# Side-chain edits in a minibinder for an SCP domain-containing protein

The target was an SCP domain-containing protein from Verrucomicrobiales.

Target sequence: MEDTVKNSQERYKVLTDSLKGNQFEDDESLKGYVGLFSELDSEISWSKGESAFVPAKFNELIALAKPNEDNPDSDVNSLSNLKLVYEKNEAIKSYNEQVNWGTSIYKKLLSEINQRRVALGLIALRIDQELTLASEMHSGDMHFQDFFSHKSFDGSGYAARAKNAGYAGKVYWELLYKLSPEPGEAFKAWWVSDSQRIMMFNKETDSMGVGRVNNYWTVNIGKL

Starting binder sequence: MLSFSLKIFILSILISIAKDLLERDDDDDDDKHKIFNVVFRIFVFLYNNGPDDGGSTPSEESKEINRLFRELYELMYAYQIKNR

The predicted pose of the binder on its target:
């Protein structure tokens, strides 16, 4: 019992030491993995949304989106709320930038969604490690067990998967895609669907998990 | 990109860890789950940056790596079922 726990911890330490000592710090692909978005941060990232968004594209975005403009509680409806939204979004961008467990492709997909949320006056989504784990597990299941469904083979749905991964909030919906490993292709597929686009831009949600295995993508969006 | 030799080495260690996690009793659930979660994240990273060895016909090394990925996945899935 105690020896079993000690053996697992020792093997984990051997793995991490081997990765650090032999490859991660000197291997360009592993350096990119460990550094995650450090190289992407040198390129005006989604965290500086206004620089990644041109006025003409903004008007196209508004015309394509179906914002909940009739909601009188929308943060976008008042000037005092604009400052509050800006401050919240700066804190969320700082949090999302600081995570070192997400891959660049996950943060690219998050950026596609968040750039448009910010342009619409919404609160950006915070990337969540447990929701990401649940999303990765489902994408893995879909790939390795060869199915494409919101339901696992045991009949469980995204709420059970998120709970099992330790997510403390409520999952509102799940988005699935399977045709490309490119985050832009997953985003485009959801964007052109009215029902799935609305899921990405609901004002009540504040957190997102994302996972890819091969061509299978899972996104879970929720509220803590 | 990781070499085939390094991927095989890493996968062999991850498989050993996954087997050990499956054999442990549940007294140390919190530590056990933390180790599992890290193993799964490394697995996903390695799999998504998988072998770049061939086009439509994989090499013998690529076939071995894919077999190891399948074995690791099955161990991790068994862990999830046992410990949910």
């Amino acid at each position: 019992m105690e020896d079993t726990v000690k053996n697992s911890q020792e093997r984990y330490k051997v793995l991490t030491d081997s990765l650090k000592g032999n490859q991660f710090e000197d291997d360009e692909s592993l350096k990119g993995y460990v550094g995650l978005f450090s190289e992407l941060d040198s390129e005006i990232s989604w965290s500086k949304g206004e620089s990644a968004f041109v006025p003409a594209k903004f008007n196209e975005l508004i015309a394509l989106a179906k914002p909940n403009e009739d909601n009188p509680d929308s943060d976008v409806n008042s000037l005092s709320n604009l400052k509050l939204v800006y401050e919240k979004n700066e804190a969320i961008k700082s949090y999302n930038e600081q995570v070192n467990w997400g891959t660049s492709i996950y943060k690219k997909l998050l950026s596609e969604i968040n750039q448009r949320r910010v342009a619409l006056g919404l609160i950006a989504l915070r990337i969540d490690q447990e929701l990401t784990l649940a999303s990765e597990m489902h994408s893995g299941d879909m790939h390795f067990q060869d199915f494409f469904s919101h339901k696992s083979f045991d009949g469980s749905g995204y709420a059970a998967r998120a709970k099992n991964a330790g997510y403390a909030g409520k999952v509102y919906w799940e988005l699935l895609y399977k045709l490309s490993p490119e985050p832009g292709e997953a985003f485009k597929a959801w964007w052109v669907s009215d029902s799935q686009r609305i899921m990405m831009f609901n004002k009540e949600t504040d957190s997102m998990g994302v996972g890819r295995v091969n061509n299978y993508w899972t996104v879970n969006i929720g509220k803590l | 990109m990781l070499s085939f030799s390094l991927k095989i080495f890493i996968l062999s260690i991850l498989i050993s860890i996954a087997k050990d996690l499956l054999e442990r009793d549940d007294d140390d659930d919190d530590d056990k789950h933390k180790i599992f979660n890290v193993v799964f994240r490394i697995f996903v990273f390695l799999y998504n940056n998988g072998p770049d060895d061939g086009g439509s016909t994989p090499s013998e090394e690529s076939k071995e790596i894919n077999r190891l990925f399948r074995e690791l996945y099955e161990l991790m899935y068994a862990y999830q079922i046992k410990n949910r």

All structures and changes in binding described here were predicted by computation, and none was measured.

## The first helix and the loop after it

The first step was Asp25→Glu, and in a word, the prediction was worse. Asp25 lay in an acidic loop of the binder and had no steady contact with the target. Glutamate kept the negative charge and added a methylene group, yet the variant could not be placed on the target with confidence. The contacts did not explain why so conservative an edit mattered. The starting design remained the parent, meaning the best design so far, on which the next edit was made and against which it was judged.

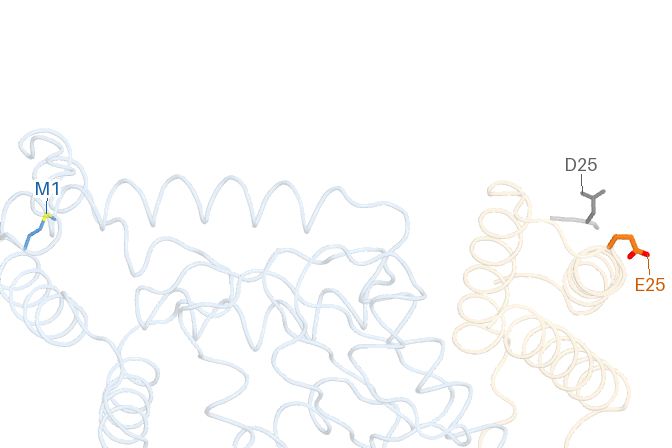
Asp25→Glu near target Met1, with the old side chain in gray, the new one in orange and the target in blue. These views use one predicted model apiece and draw its polar contacts as dashes; some don't hold up in repeat predictions, and the text doesn't count them.

Given Ala18→Val, the model expected improved binding. Neither alanine nor valine at this position in the binder's first helix touched the target steadily. The pose shifted, however: binder Ile13 left target Leu15, and binder Phe45 left target Tyr33. The bulkier, branched valine may have changed how the binder's helices settled together, but no new contact accounted for the gain. Val18 was carried forward.

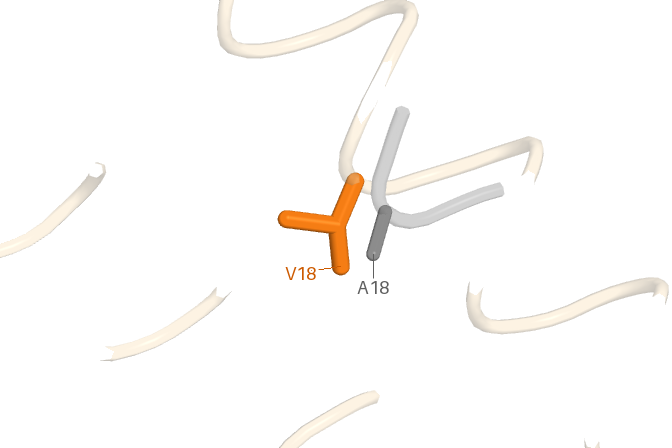
Ala18→Val, with no target residue close enough to be drawn.

## The surface around target Phe144 and Val213

Tyr77→Thr was predicted to be highly detrimental to binding relative to the parent. Tyr77, in the binder's third helix, had rested against target Gln145, and with threonine there was no longer a reliable pose. Threonine retains a hydroxyl but has neither the reach nor the flat face of tyrosine, and its branching at the beta carbon is less suited to a helix. Either difference could have contributed. Tyr77 stayed.

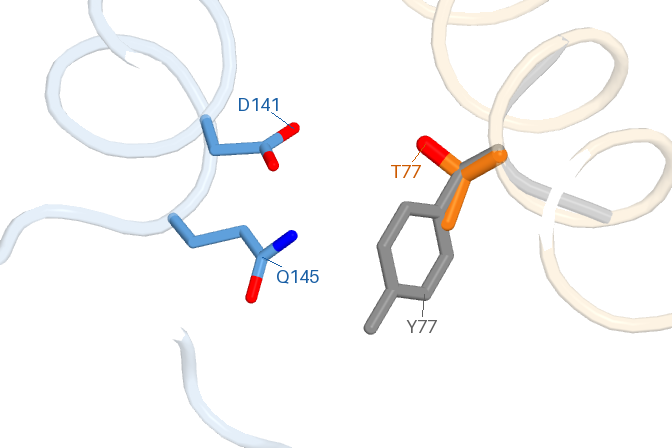
Tyr77→Thr beside target Asp141 and Gln145, with the variant laid onto the parent's pose.

The Phe43→Val variant looked, in the prediction, like a much worse binder than the parent. Phe43 projected from the binder's second helix onto target Phe144, pairing one aromatic ring with another. The valine variant had no dependable placement. Valine is also hydrophobic, but it was probably too short to cover the target's ring, a reminder that nonpolar residues are not interchangeable. The edit was dropped.

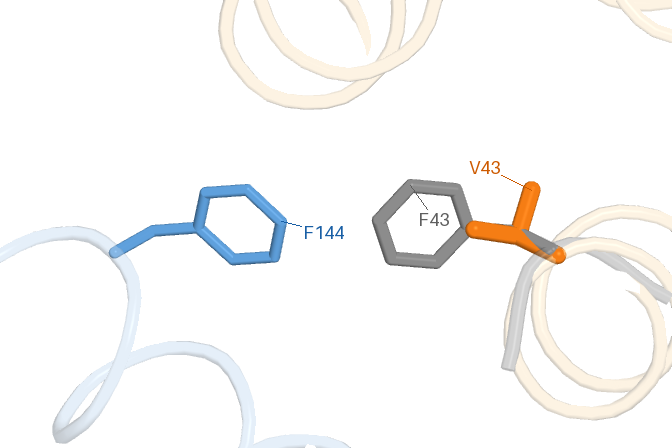
Phe43→Val beside target Phe144, with the variant superimposed on the parent's pose.

With Tyr47→Leu, the parent was expected to remain the better binder by a wide margin. Tyr47 sat one helical turn beyond Phe43, where it hydrogen-bonded to target His143 and lay against His143, Phe144 and Val213. Leucine offered neither a flat ring nor a hydroxyl, and the model could not settle on a pose for it. This step alone could not show which missing feature mattered, or whether leucine's own shape was the difficulty. The parent kept its tyrosine.

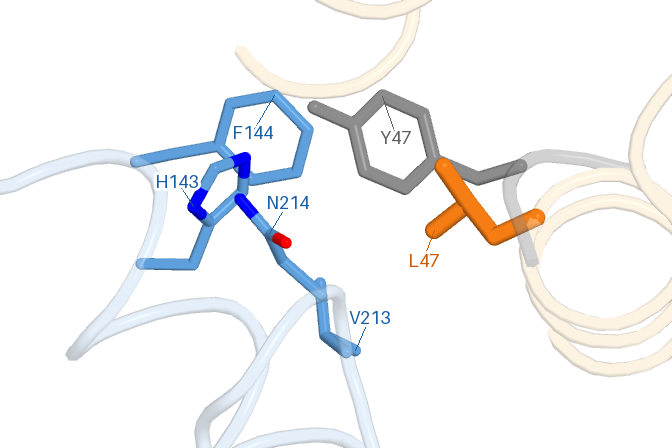
Tyr47→Leu among target His143, Phe144, Val213 and Asn214.

The short verdict on Val44→Ala was a predicted change much for the worse. Val44, also in the binder's second helix, had nestled against Glu136 on a target helix and Val213 on a target strand. Alanine trimmed away the methyl branches, and the pose became uncertain. Although alanine favors helices, it probably left unfilled the space between these parts of the target. Val44 was retained.

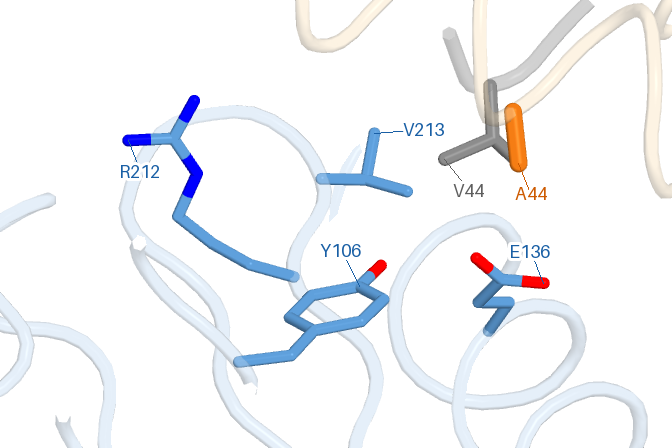
Val44→Ala with target Tyr106, Glu136, Arg212 and Val213.

## The second and third helices along the target's helical face

Given Arg41→Pro, the model expected greatly improved binding. In the parent, Arg41 of the second helix only grazed target Gln129, Leu133 and Glu136. Proline made a definite packing contact with Leu133. A compact nonpolar ring plausibly suited that leucine better than a long, flexible, charged side chain that had formed no salt bridge with the target.

Proline is usually a risk within a helix because it lacks a backbone amide hydrogen and tends to introduce a bend. It may have affected the backbone here too, so the gain could not be assigned to the Leu133 contact alone. Pro41 joined Val18 in the parent.

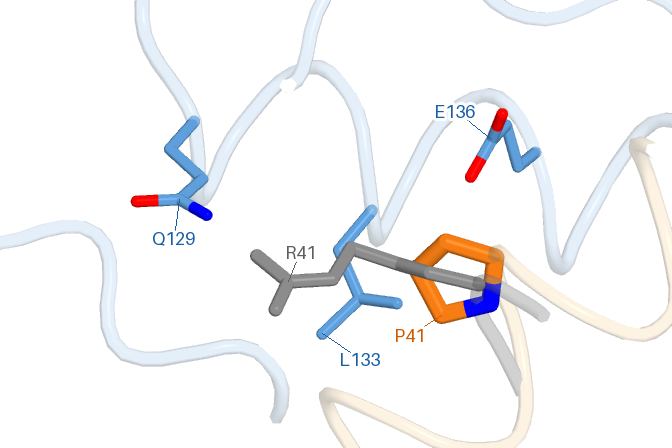
Arg41→Pro beside target Gln129, Leu133 and Glu136.

Tyr47→Phe was likely, by the prediction, to be neutral for binding. Removing the hydroxyl eliminated the hydrogen bond to target His143, while the ring still lay against His143, Phe144 and Val213. The hydrogen bond therefore seemed to add little in this parent. That is common for polar contacts, since both partners must give up interactions with water to form them. With no gain to carry forward, Tyr47 stayed.

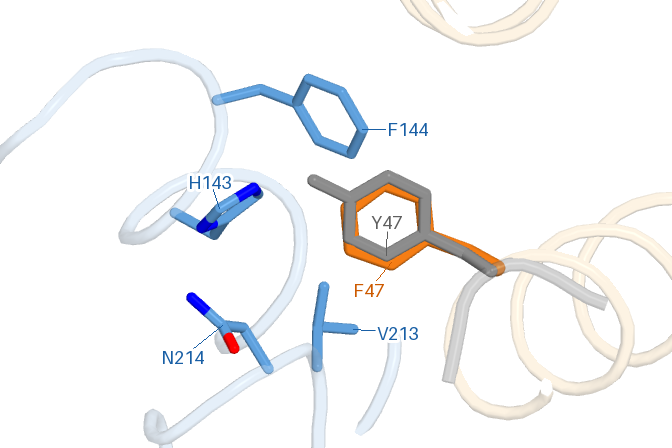
Tyr47→Phe with target His143, Phe144, Val213 and Asn214.

The Gln80→Ile variant looked like a far worse binder than the parent in the model. Gln80, in the binder's third helix, had only brushed target Met137, and isoleucine packed properly against it. Elsewhere, though, binder Tyr73 lost both its hydrogen bond and its packing with target Gln145, and binder Tyr77 also came away from Gln145. The rigid, branched isoleucine may have nudged the helix out of position, gaining a local contact at the expense of more valuable ones. The edit was discarded.

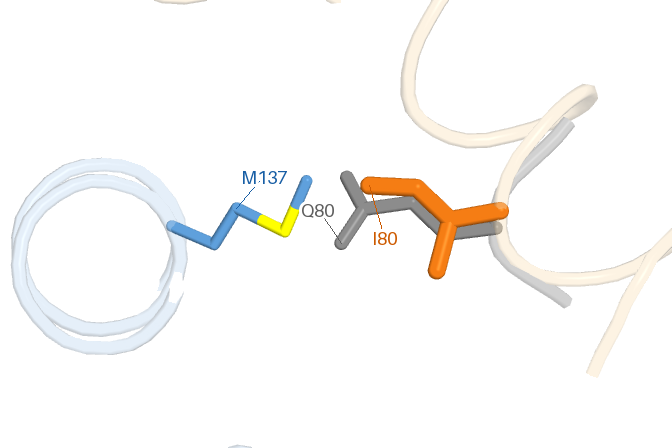
Gln80→Ile beside target Met137.

If Tyr47→His went ahead, the parent was predicted to be the better binder. Histidine still touched target His143, Phe144 and Val213, but it did not reproduce tyrosine's hydrogen bond to His143. Phenylalanine had lost that bond without penalty, so the more plausible cause was the polarity of the imidazole ring, which is costly to bury against nonpolar neighbors. Tyr47 again remained.

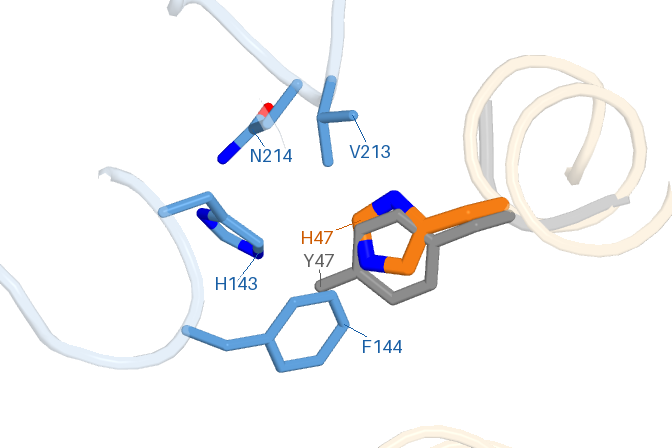
Tyr47→His among target His143, Phe144, Val213 and Asn214.

Put briefly, the forecast for Phe43→Tyr was far worse. The edit only added a hydroxyl to the binder ring that rested on target Phe144, yet no trustworthy pose emerged. The hydroxyl may have been crowded, or buried without a partner. Together with the valine result, this suggested that position 43 needed a close fit, with neither a shorter side chain nor a longer, polar-tipped one serving. Phe43 was kept.

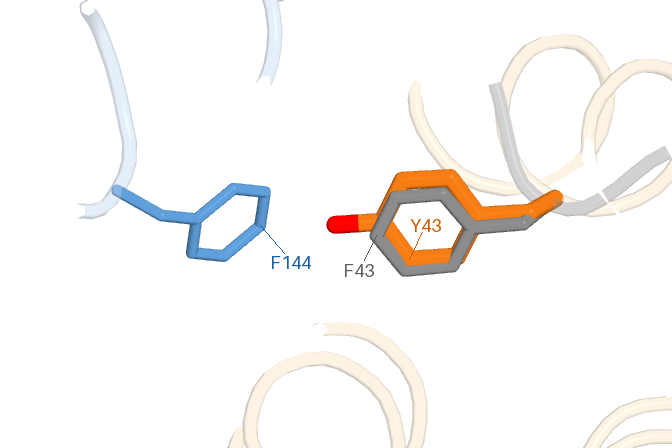
Phe43→Tyr beside target Phe144, with the variant laid onto the parent's pose.

Given Gln80→Arg, the model anticipated stronger binding. Where binder Gln80 had made only glancing contact with target Met137, arginine packed against it and formed a salt bridge with target Asp141. Arginine suited this mixed surface, since its aliphatic stem could lie along the methionine while its charged tip reached the aspartate, one turn along the same target helix.

Isoleucine had also reached Met137, so that contact was evidently not sufficient. The advantage probably came from adding the charge pair with a flexible side chain that left the tyrosines on Gln145. Arg80 entered the parent alongside Val18 and Pro41.

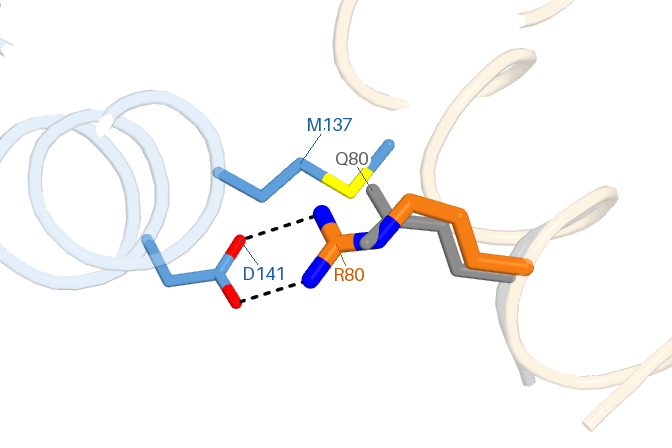
Gln80→Arg with target Met137 and Asp141.

## The binder's C-terminal end

Arg84→Lys was predicted to be neutral for binding relative to the parent. Arg84, the binder's last residue, formed a salt bridge with Asp154 in a target loop. Lysine preserved the bridge and added a hydrogen bond to target Ser156. Either positive side chain appeared to serve, and the extra bond may have counted for little at a chain end that was probably mobile. The parent retained Arg84.

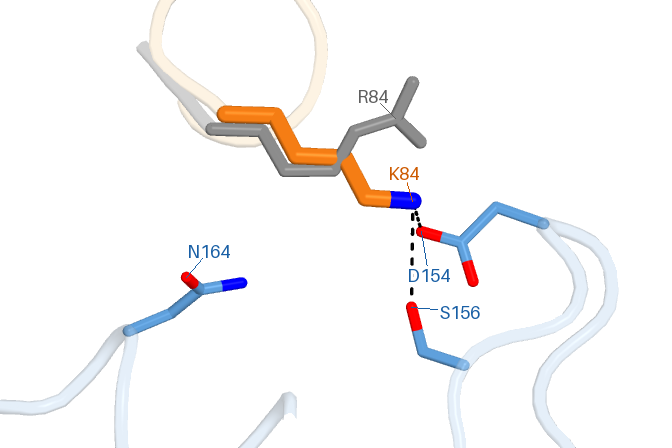
Arg84→Lys near target Asp154, Ser156 and Asn164.

The modelled Ile81→Gln variant looked like neither a better nor a worse binder than the parent. Ile81, near the end of the binder's third helix, hardly met target Asp154, whereas glutamine donated a hydrogen bond to it. An amide is a more natural partner for a carboxylate than a hydrocarbon is, but water competes well for such bonds, which may explain the lack of benefit. The edit was not adopted.

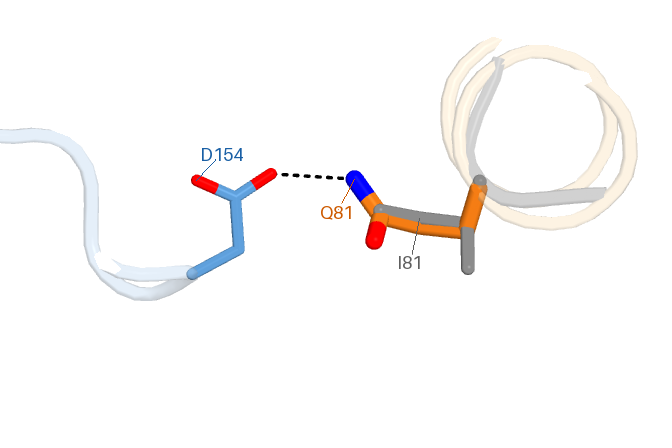
Ile81→Gln beside target Asp154.

## Along the second helix and into the next loop

If Phe36→Gln went ahead, the parent was expected to stay the stronger binder. Phe36, early in the second helix, had rested on target Met137. Glutamine touched both Leu133 and Met137 and hydrogen-bonded to target Asn164, and binder Lys32 also gained a hydrogen bond to Asn164. Meanwhile, binder Asn37 and Phe40 lost their packing against Leu133. The new polar contacts apparently did not repay the loss of the aromatic ring and the rearrangement on this nonpolar patch. Phe36 stayed.

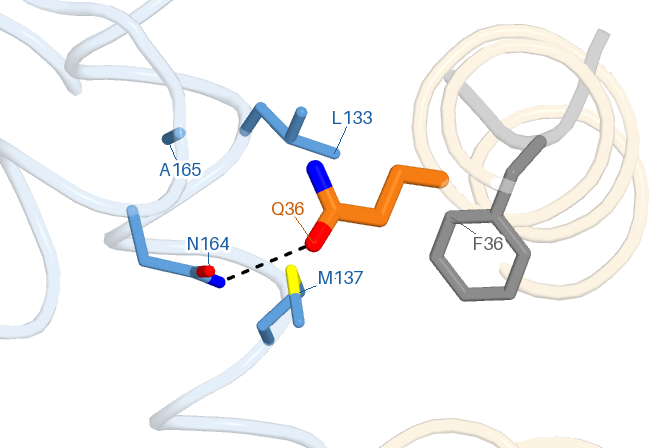
Phe36→Gln with target Leu133, Met137, Asn164 and Ala165.

In a word, the prediction for Tyr47→Val was neutral. Valine kept contact with target Phe144 but gave up Val213 and His143, including the hydrogen bond. Binder Phe69 and Arg70, in the third helix, now packed against Phe144 and may have compensated. The parent kept Tyr47.

This result showed that a ring was not indispensable at position 47, even though leucine had fared so poorly. Leucine had been tested before Pro41 and Arg80 were present, so the difference could have reflected either side-chain shape or a more forgiving parent. No step separated those possibilities.

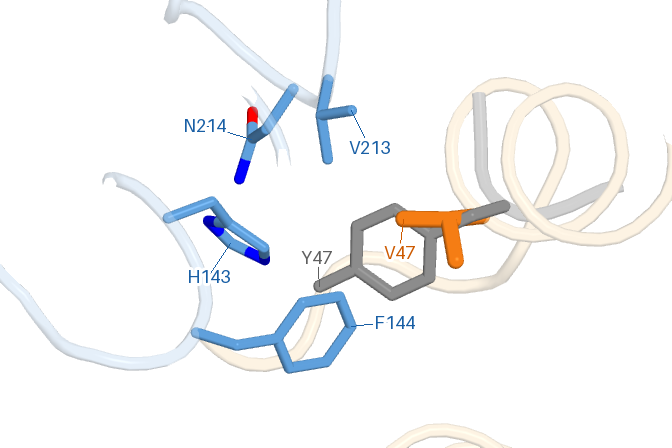
Tyr47→Val with target His143, Phe144, Val213 and Asn214.

Given Pro51→Ala, the model expected essentially unaltered binding. Position 51 lay in the loop after the binder's second helix, and neither residue made lasting contact with the target. Binder Arg70 gained packing against target Phe144, without evident benefit. Proline's restraint on the backbone seemed unimportant here, and the edit was not carried forward.

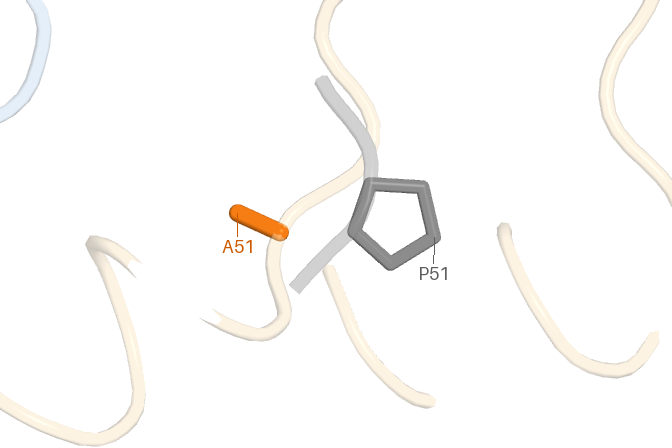
Pro51→Ala, with the parent laid onto the variant's pose and no target residue near enough to be drawn.

## The complex as a whole

The best design was Ala18→Val + Arg41→Pro + Gln80→Arg. It was predicted to bind far better than the starting design, and its interface was modelled with confidence.

Final binder sequence: MLSFSLKIFILSILISIVKDLLERDDDDDDDKHKIFNVVFPIFVFLYNNGPDDGGSTPSEESKEINRLFRELYELMYAYRIKNR

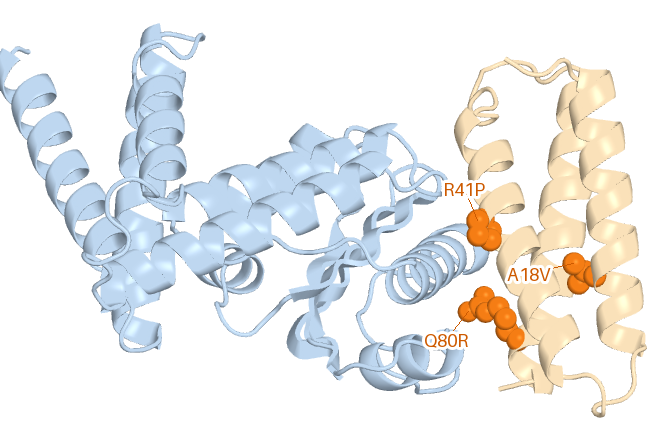
The final complex, with the target in pale blue, the binder in pale orange and the side chains that differ from the start as orange spheres.

The binder's second and third helices carried this interface, and the first helix no longer made steady contact. Along the second helix, the predictions favored nonpolar side chains of the right size: Phe36 on target Met137, Pro41 on Leu133, Phe43 on Phe144, and Val44 against Glu136 and Val213. Binder Asn37 and Phe40 also covered Leu133, and Asn48 hydrogen-bonded to the target backbone at Arg212 and Asn214, although none of these was edited. Position 47 accepted tyrosine, phenylalanine or valine in the parents tested, while histidine fared worse and leucine, in an earlier parent, much worse.

Along the third helix, the predictions favored long side chains with polar ends. Binder Tyr73 and Tyr77 held target Gln145, Arg70 bonded to the backbone of Phe144, and Arg80 spanned Met137 and Asp141. Beyond the helix, either arginine or lysine at position 84 paired with target Asp154, and extra hydrogen bonds to that loop brought no predicted gain.

The predictions argued against shrinking binder positions 43, 44 or 77, adding a hydroxyl at 43, or replacing the ring at 36 with an amide. They also disfavored isoleucine at 80 and, for no evident reason, glutamate at 25. Above all, they favored keeping the target's Leu133, Met137, Phe144 and Gln145 well covered, and adding a new contact only where it left that packing intact.